Side-chain swaps in a minibinder for a Nostocales putative restriction endonuclease domain

The target is a putative restriction endonuclease domain-containing protein from Nostocales, and the sequence here may be just one of its domains. The binder is a 63-residue minibinder. All structures are modeled, so every effect on binding is a prediction rather than a measurement.

Target sequence: MIAIPQKNPKMTVQEYMAWEPQQDIRYEYVNGKIFAMTGGTIPHNDIALNLYTALRPHLRSRGCRVKVSDVKVQVTPNSPYYYPDLIVSCDPQDLKAHKFIQYPRIIVEVLSRGTSARDRGEKLSDYSDGATNQAENKTVQRI

Starting binder sequence: MIRVAFYNDDDEPTLYDLDGDLTEAIEFVIEREDEFDDGTAELYDSDGERLARLRFRRRRRRR

Here is the predicted structure of the unmutated complex.
Amino acid sequence: MIAIPQKNPKMTVQEYMAWEPQQDIRYEYVNGKIFAMTGGTIPHNDIALNLYTALRPHLRSRGCRVKVSDVKVQVTPNSPYYYPDLIVSCDPQDLKAHKFIQYPRIIVEVLSRGTSARDRGEKLSDYSDGATNQAENKTVQRI
Amino acid sequence: MIRVAFYNDDDEPTLYDLDGDLTEAIEFVIEREDEFDDGTAELYDSDGERLARLRFRRRRRRR
Repeated sequence: MIAIPQKNPKMTVQEYMAWEPQQDIRYEYVNGKIFAMTGGTIPHNDIALNLYTALRPHLRSRGCRVKVSDVKVQVTPNSPYYYPDLIVSCDPQDLKAHKFIQYPRIIVEVLSRGTSARDRGEKLSDYSDGATNQAENKTVQRI
Repeated sequence: MIRVAFYNDDDEPTLYDLDGDLTEAIEFVIEREDEFDDGTAELYDSDGERLARLRFRRRRRRR
């Protein structure tokens, strides 16, 4: 999925939650700003479905549910709210959830580059408040 | 080849080079998720382009 920034006044979480269901498309929410989601590409969709197919049997046996596409995640109550490509939740409260996943165990974001990725802006990088540093000179282990 | 970088809290990342495809690399990461309480894994191709990102949330605490 591709998020496109919107130039809007800051919106509270409560305003976002009331406003988004009325829209024709989905929006992510980060620190008072909303970002329109556009559809993904066919290759991006294929990757997510292949992951679902490969992962579901193993994760289901552990009491976990795998979600793909169009499922909202609350990272914290205040911000952000995302639509990741794949979500794993093992929490009983999420088994009954209707609106969003609150306790994801694993969030997977598949990034497209090649045929359909050229128009993408920078993905939202704040899943953990800027902890996305790329390390160099770290020990490499091969399997 | 896919390079996996594990970031766990404030520690330096741990790097792995894997021979499989992206799906196999993500499976590798998920199989090791119990080794990390919280953390992020980023996957890169051989050109250094980011292919995927995974975030692990801490399990609910036991009594």

The site centers on a target strand, R105 to L111, with a helical surface bearing L51, L55 and R62 and another bearing L124 and Y127. At the start, the binder's fourth strand pairs with that strand through backbone hydrogen bonds from binder L51, R53, R55 and R57. The binder's first helix rests against target L51, L55 and I106. Each design makes one swap in the working design, meaning the best so far, and is compared with it.

1. The first swap is D to E at position 45, a binder loop residue with no steady target contact. It is predicted to be neutral and is not kept. The binder shifts, and its L51 leaves target R113, but E45 finds no lasting partner. Lengthening an acidic side chain probably matters little when it engages nothing.

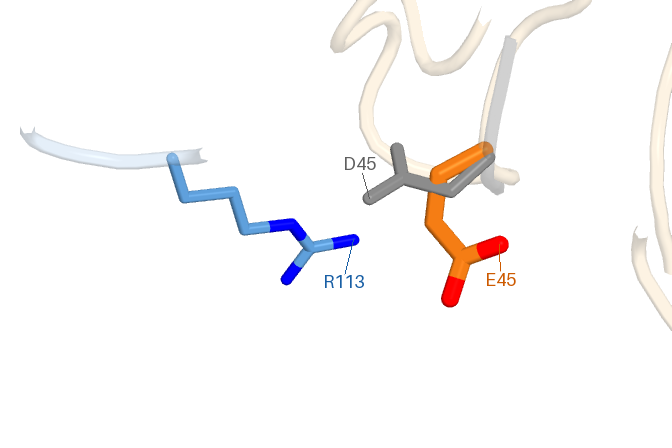
D to E at position 45 near target R113, with the old binder laid onto the new pose, the old side chain gray, the new one orange and target residues blue. Only one of the repeated predictions is pictured each time, with dashes for its possible hydrogen bonds; the discussion ignores those that don't recur across predictions.

2. Next comes R to S at position 60, where the binder's loop arginine forms a salt bridge with target D91. The design ranks about the same, so arginine stays. Serine makes no steady contact, and in the shifted pose binder E27 gains target L55 while binder D34 loses its salt bridge to target R105. The D91 pairing seems dispensable, as exposed salt bridges often are.

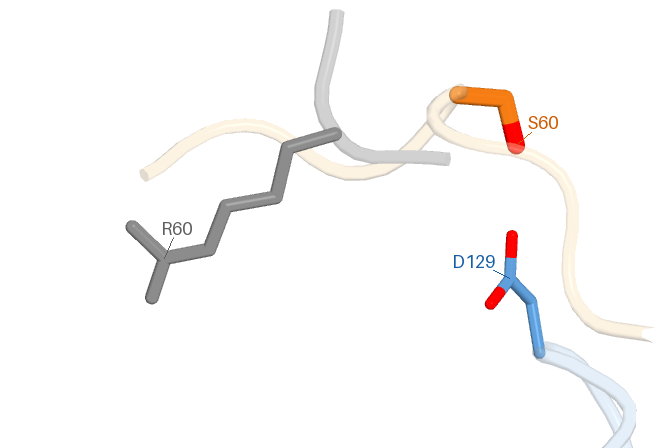
R to S at position 60 with target D129, the old binder laid onto the new pose.

3. On the binder's pairing strand, the swap is R to Y at position 53. The arginine's only steady link is a backbone hydrogen bond with target E109. This design is predicted to bind better and becomes the working design. The pose adjusts, and tyrosine keeps that bond, lies against target E109, L111, L124 and Y127, and hydrogen-bonds to the backbone of L124. The likely gain is a ring that covers nonpolar surface between the target's strand and helix while its hydroxyl finds a polar partner.

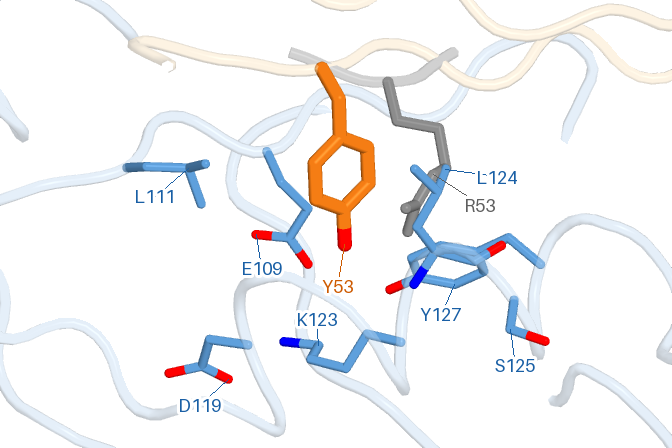
R to Y at position 53 among target E109, L111, L124, Y127 and their neighbors.

4. The next residue along changes from L to E at position 54, where leucine rests on target V108. The design ranks far lower and is discarded. The model yields no reliable bound arrangement, so new contacts cannot be read. Plausibly, a carboxylate is too costly to bury against this nonpolar part of the target strand.

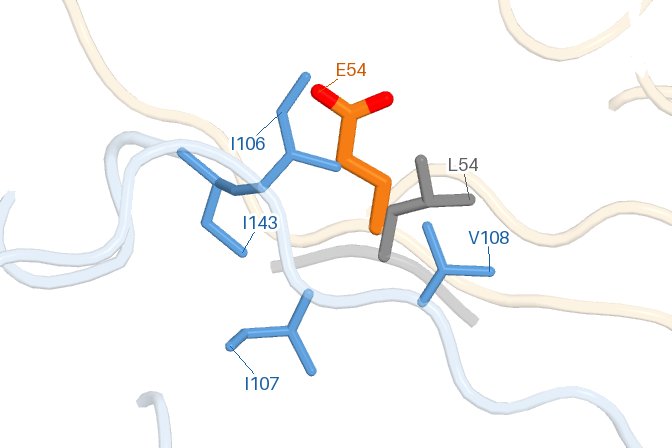
L to E at position 54 with target I106, I107, V108 and I143.

5. Here the swap is R to F at position 57. This strand arginine has a backbone hydrogen bond with target R105 and a salt bridge with target D129. The prediction is for better binding, and F57 joins Y53 in the working design. Phenylalanine retains the backbone bond and settles against target P104, R105 and I107. Covering those hydrocarbon surfaces appears to be worth more than the lost charge pair.

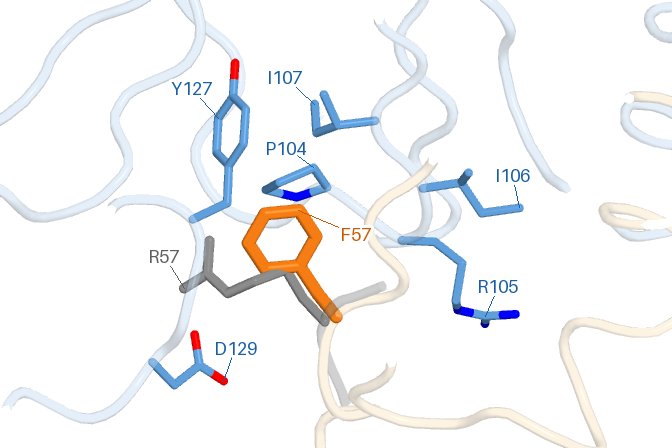
R to F at position 57 with target P104, R105, I107, Y127 and D129.

6. In the binder's third strand, E to M at position 42 replaces a glutamate that leans on target L124. The predicted effect is neutral, and the swap is left behind. Methionine only grazes target L111, and binder Y53 loses its side-chain contacts with target E109 and L111. Extra hydrophobicity probably brings little unless the side chain buries more of the target.

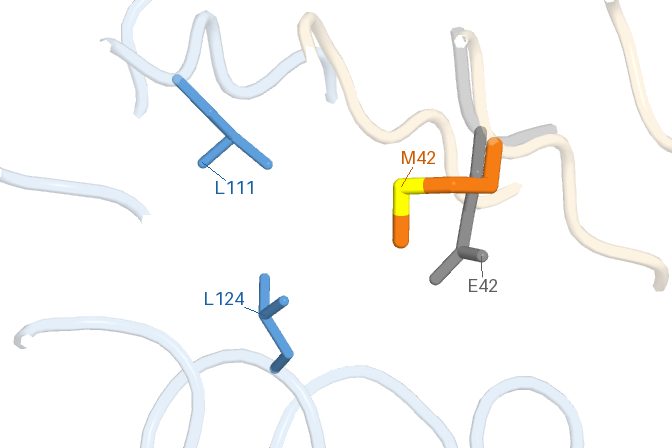
E to M at position 42 beside target L111 and L124.

7. In the same strand, D to N at position 38 alters a residue with no persistent target partner. The ranking is essentially unchanged, and D38 remains. Although the pose moves, asparagine also stays unengaged, which suggests that the charge here matters little to the interface.

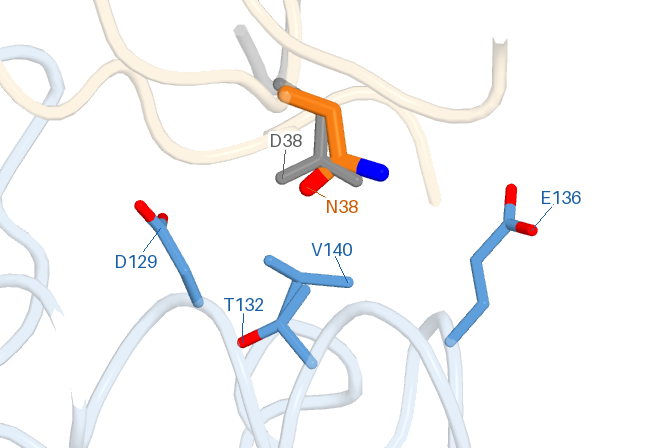
D to N at position 38 with target D129, T132, E136 and V140.

8. This design tries L to Y at position 54, where leucine now touches both target I106 and V108. It is predicted to bind far worse, so leucine stays. Tyrosine keeps V108 but loses I106, and the binder shifts, with its R55 gaining a hydrogen bond to target S128. Taken with design 4, this suggests a snug nonpolar space that suits leucine but accommodates neither a charge nor a large, polar-tipped ring.

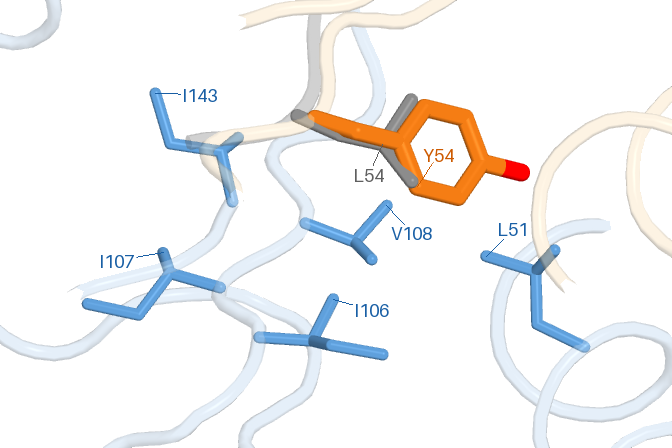
L to Y at position 54 with target L51, I106, I107, V108 and I143.

9. The swap L to Y at position 51 affects a binder residue whose backbone hydrogen-bonds with target L111. The result ranks level with the working design and is not adopted. The backbone bond survives, while the binder's helix trades contacts: its L22 reaches target L51 as its T23 lets go, for example. Position 51 seems to contribute through its main chain, which either residue can supply.

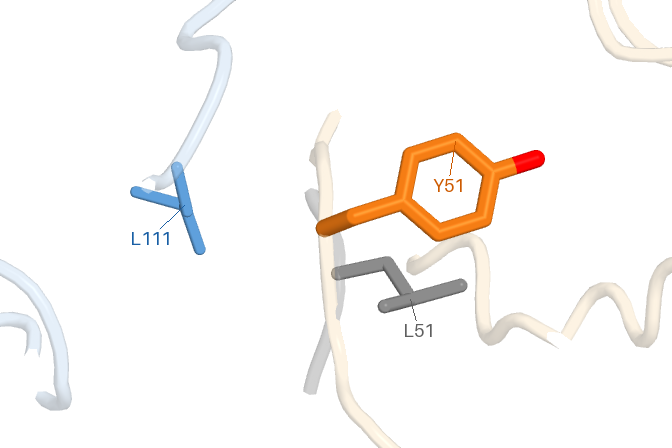
L to Y at position 51 next to target L111.

10. Now comes R to N at position 60, where the arginine has no steady contact in the current working design. This swap is predicted to be neutral and is set aside. Asparagine finds no partner either, and the pose shifts to bring binder R59 near the like-charged target R62. As with serine, the result suggests that this position contributes little.

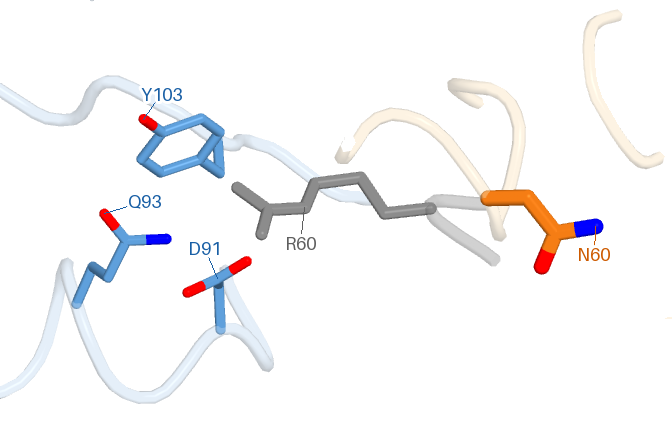
R to N at position 60 with target D91, Q93 and Y103.

11. In another binder loop, D to A at position 11 removes a carboxylate that holds no lasting target contact. Predicted binding is about the same, and the working design stands. Alanine is likewise unengaged, and binder R55 loses its hydrogen bond to the backbone of target Y127. Position 11 probably lies outside the useful interface.

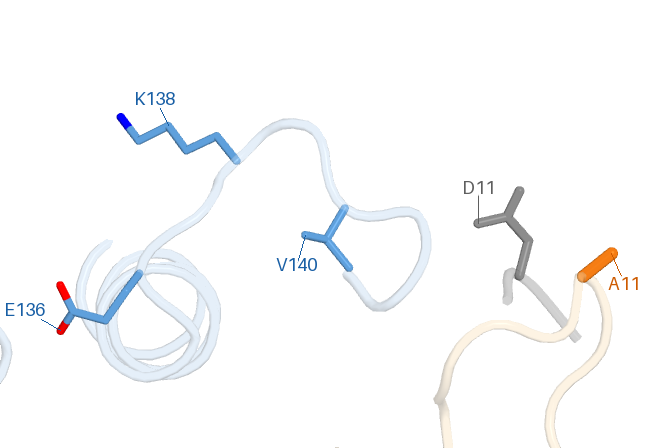
D to A at position 11 with target E136, K138 and V140.

12. On the binder's first helix, I to V at position 30 trims a side chain that sits against target L55 and I106. The design ranks higher, and V30 is carried forward with Y53 and F57. Valine keeps both contacts and adds target L59 as the pose shifts, though binder R59 also approaches target R62. Shedding a methyl group may let the helix seat more closely on this hydrophobic patch.

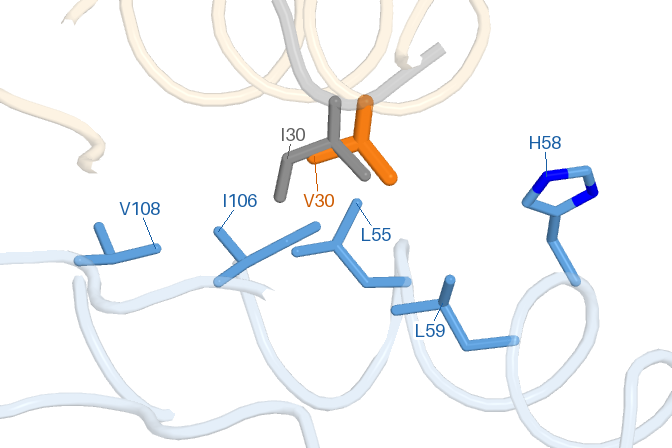
I to V at position 30 among target L55, H58, L59, I106 and V108.

13. One residue on, E to R at position 31 reverses the charge of a side chain that just brushes target H58. The swap is predicted to be neutral and is not retained. Arginine lies along H58 and hydrogen-bonds to the backbone of target A54, but the binder moves and its V30 loses target I106. The gains and the loss may cancel.

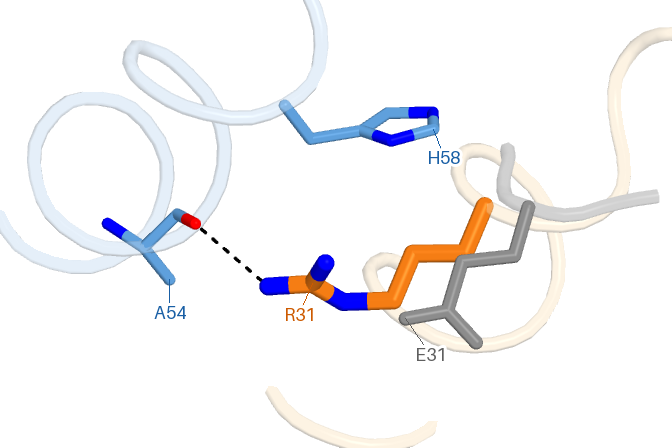
E to R at position 31 beside target A54 and H58.

14. Back on the pairing strand, the swap is R to L at position 55. Besides pairing with the backbone of target I107, this arginine contacts target Y127 and S128 and hydrogen-bonds to the Y127 backbone. The change is predicted to be deleterious, so R55 stays. Leucine keeps the pairing and touches target I107, L124, Y127 and S128, but its side chain cannot hydrogen-bond. In the shifted pose, binder Y53 loses target Y127, binder L54 loses target I106, and binder F57 loses one hydrogen bond to target R105. Arginine's polar tip may help hold the whole strand in place.

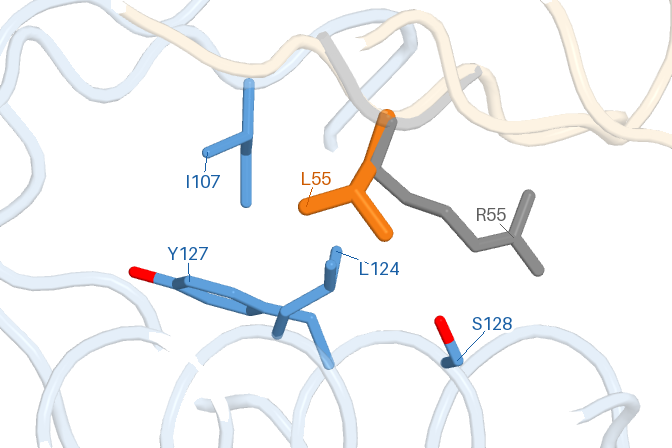
R to L at position 55 with target I107, L124, Y127 and S128.

15. With F to Y at position 57, a hydroxyl is added to a ring that contacts target P104, R105, I107, Y127 and T132. The design ranks about equal, and F57 is retained. Tyrosine keeps P104, R105 and I107, exchanges the other ring contacts for target G130 and A131, and hydrogen-bonds to the Y127 backbone. Binder Y53 gains hydrogen bonds to target S128 but loses side-chain contact with target E109 and L111. The ring shared by both residues is probably what gives them the edge over arginine.

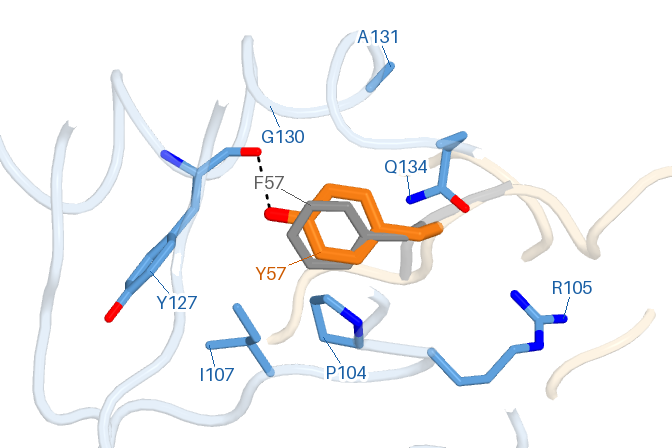
F to Y at position 57 with target P104, R105, I107, Y127, G130 and A131.

16. The swap V to W at position 30 enlarges a side chain nestled among target L55, L59 and I106. Predicted binding is far worse, and valine stays. Tryptophan keeps L59 and I106 and reaches target H58 and R62, but loses L55. As the pose shifts, binder T23 and E27 leave target L51 and A54, and binder E49 loses its salt bridge to target R120. The bulky ring likely displaces the helix, consistent with valine ranking above isoleucine here.

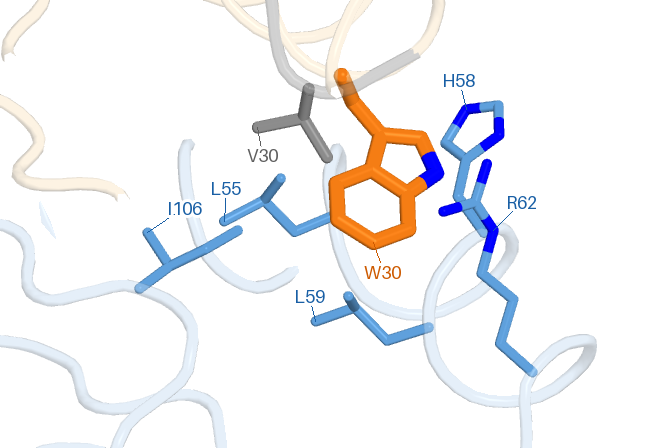
V to W at position 30 with target L55, H58, L59, R62 and I106.

The best design overall is design 12, which combines R to Y at position 53, R to F at position 57 and I to V at position 30. It ranks far higher than the start, and its interface is predicted with confidence.

Final binder sequence: MIRVAFYNDDDEPTLYDLDGDLTEAIEFVVEREDEFDDGTAELYDSDGERLAYLRFFRRRRRR

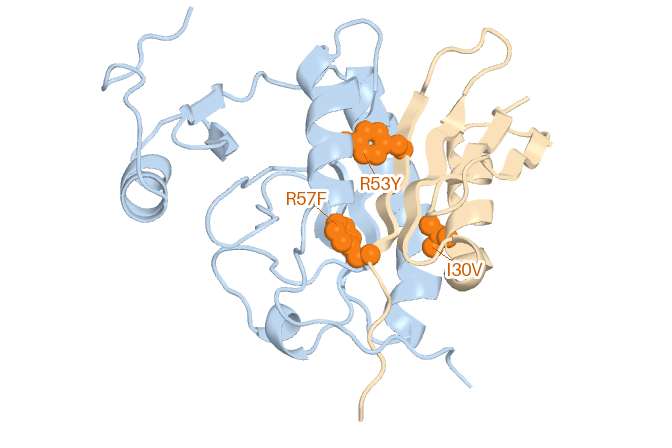
The final complex, with the target pale blue, the binder pale orange and the side chains that differ from the start shown as orange spheres.

For this target, the predictions favor a binder strand that pairs with target R105, I107, E109 and L111 through binder positions 57, 55, 53 and 51. Along it, they favor tyrosine at 53 against target L111, L124 and Y127, and phenylalanine or tyrosine at 57 against target P104 and I107. Between these, arginine at 55 offers a hydrogen bond to the target Y127 backbone, and leucine at 54 fits target I106 and V108. On the helix, they favor a small branched hydrophobe, valine, at 30 against target L55, L59 and I106, with binder T23 and I26 resting on target L51.

The predictions argue against charge or aromatic bulk at binder position 54, a large ring at 30, and trading the arginine at 55 for leucine. The swaps tried at 11, 31, 38, 42, 45, 51 and 60 leave predicted binding about the same. What the models favor is a side chain whose size and polarity match its own patch of the target, since added hydrophobicity alone does not reliably help.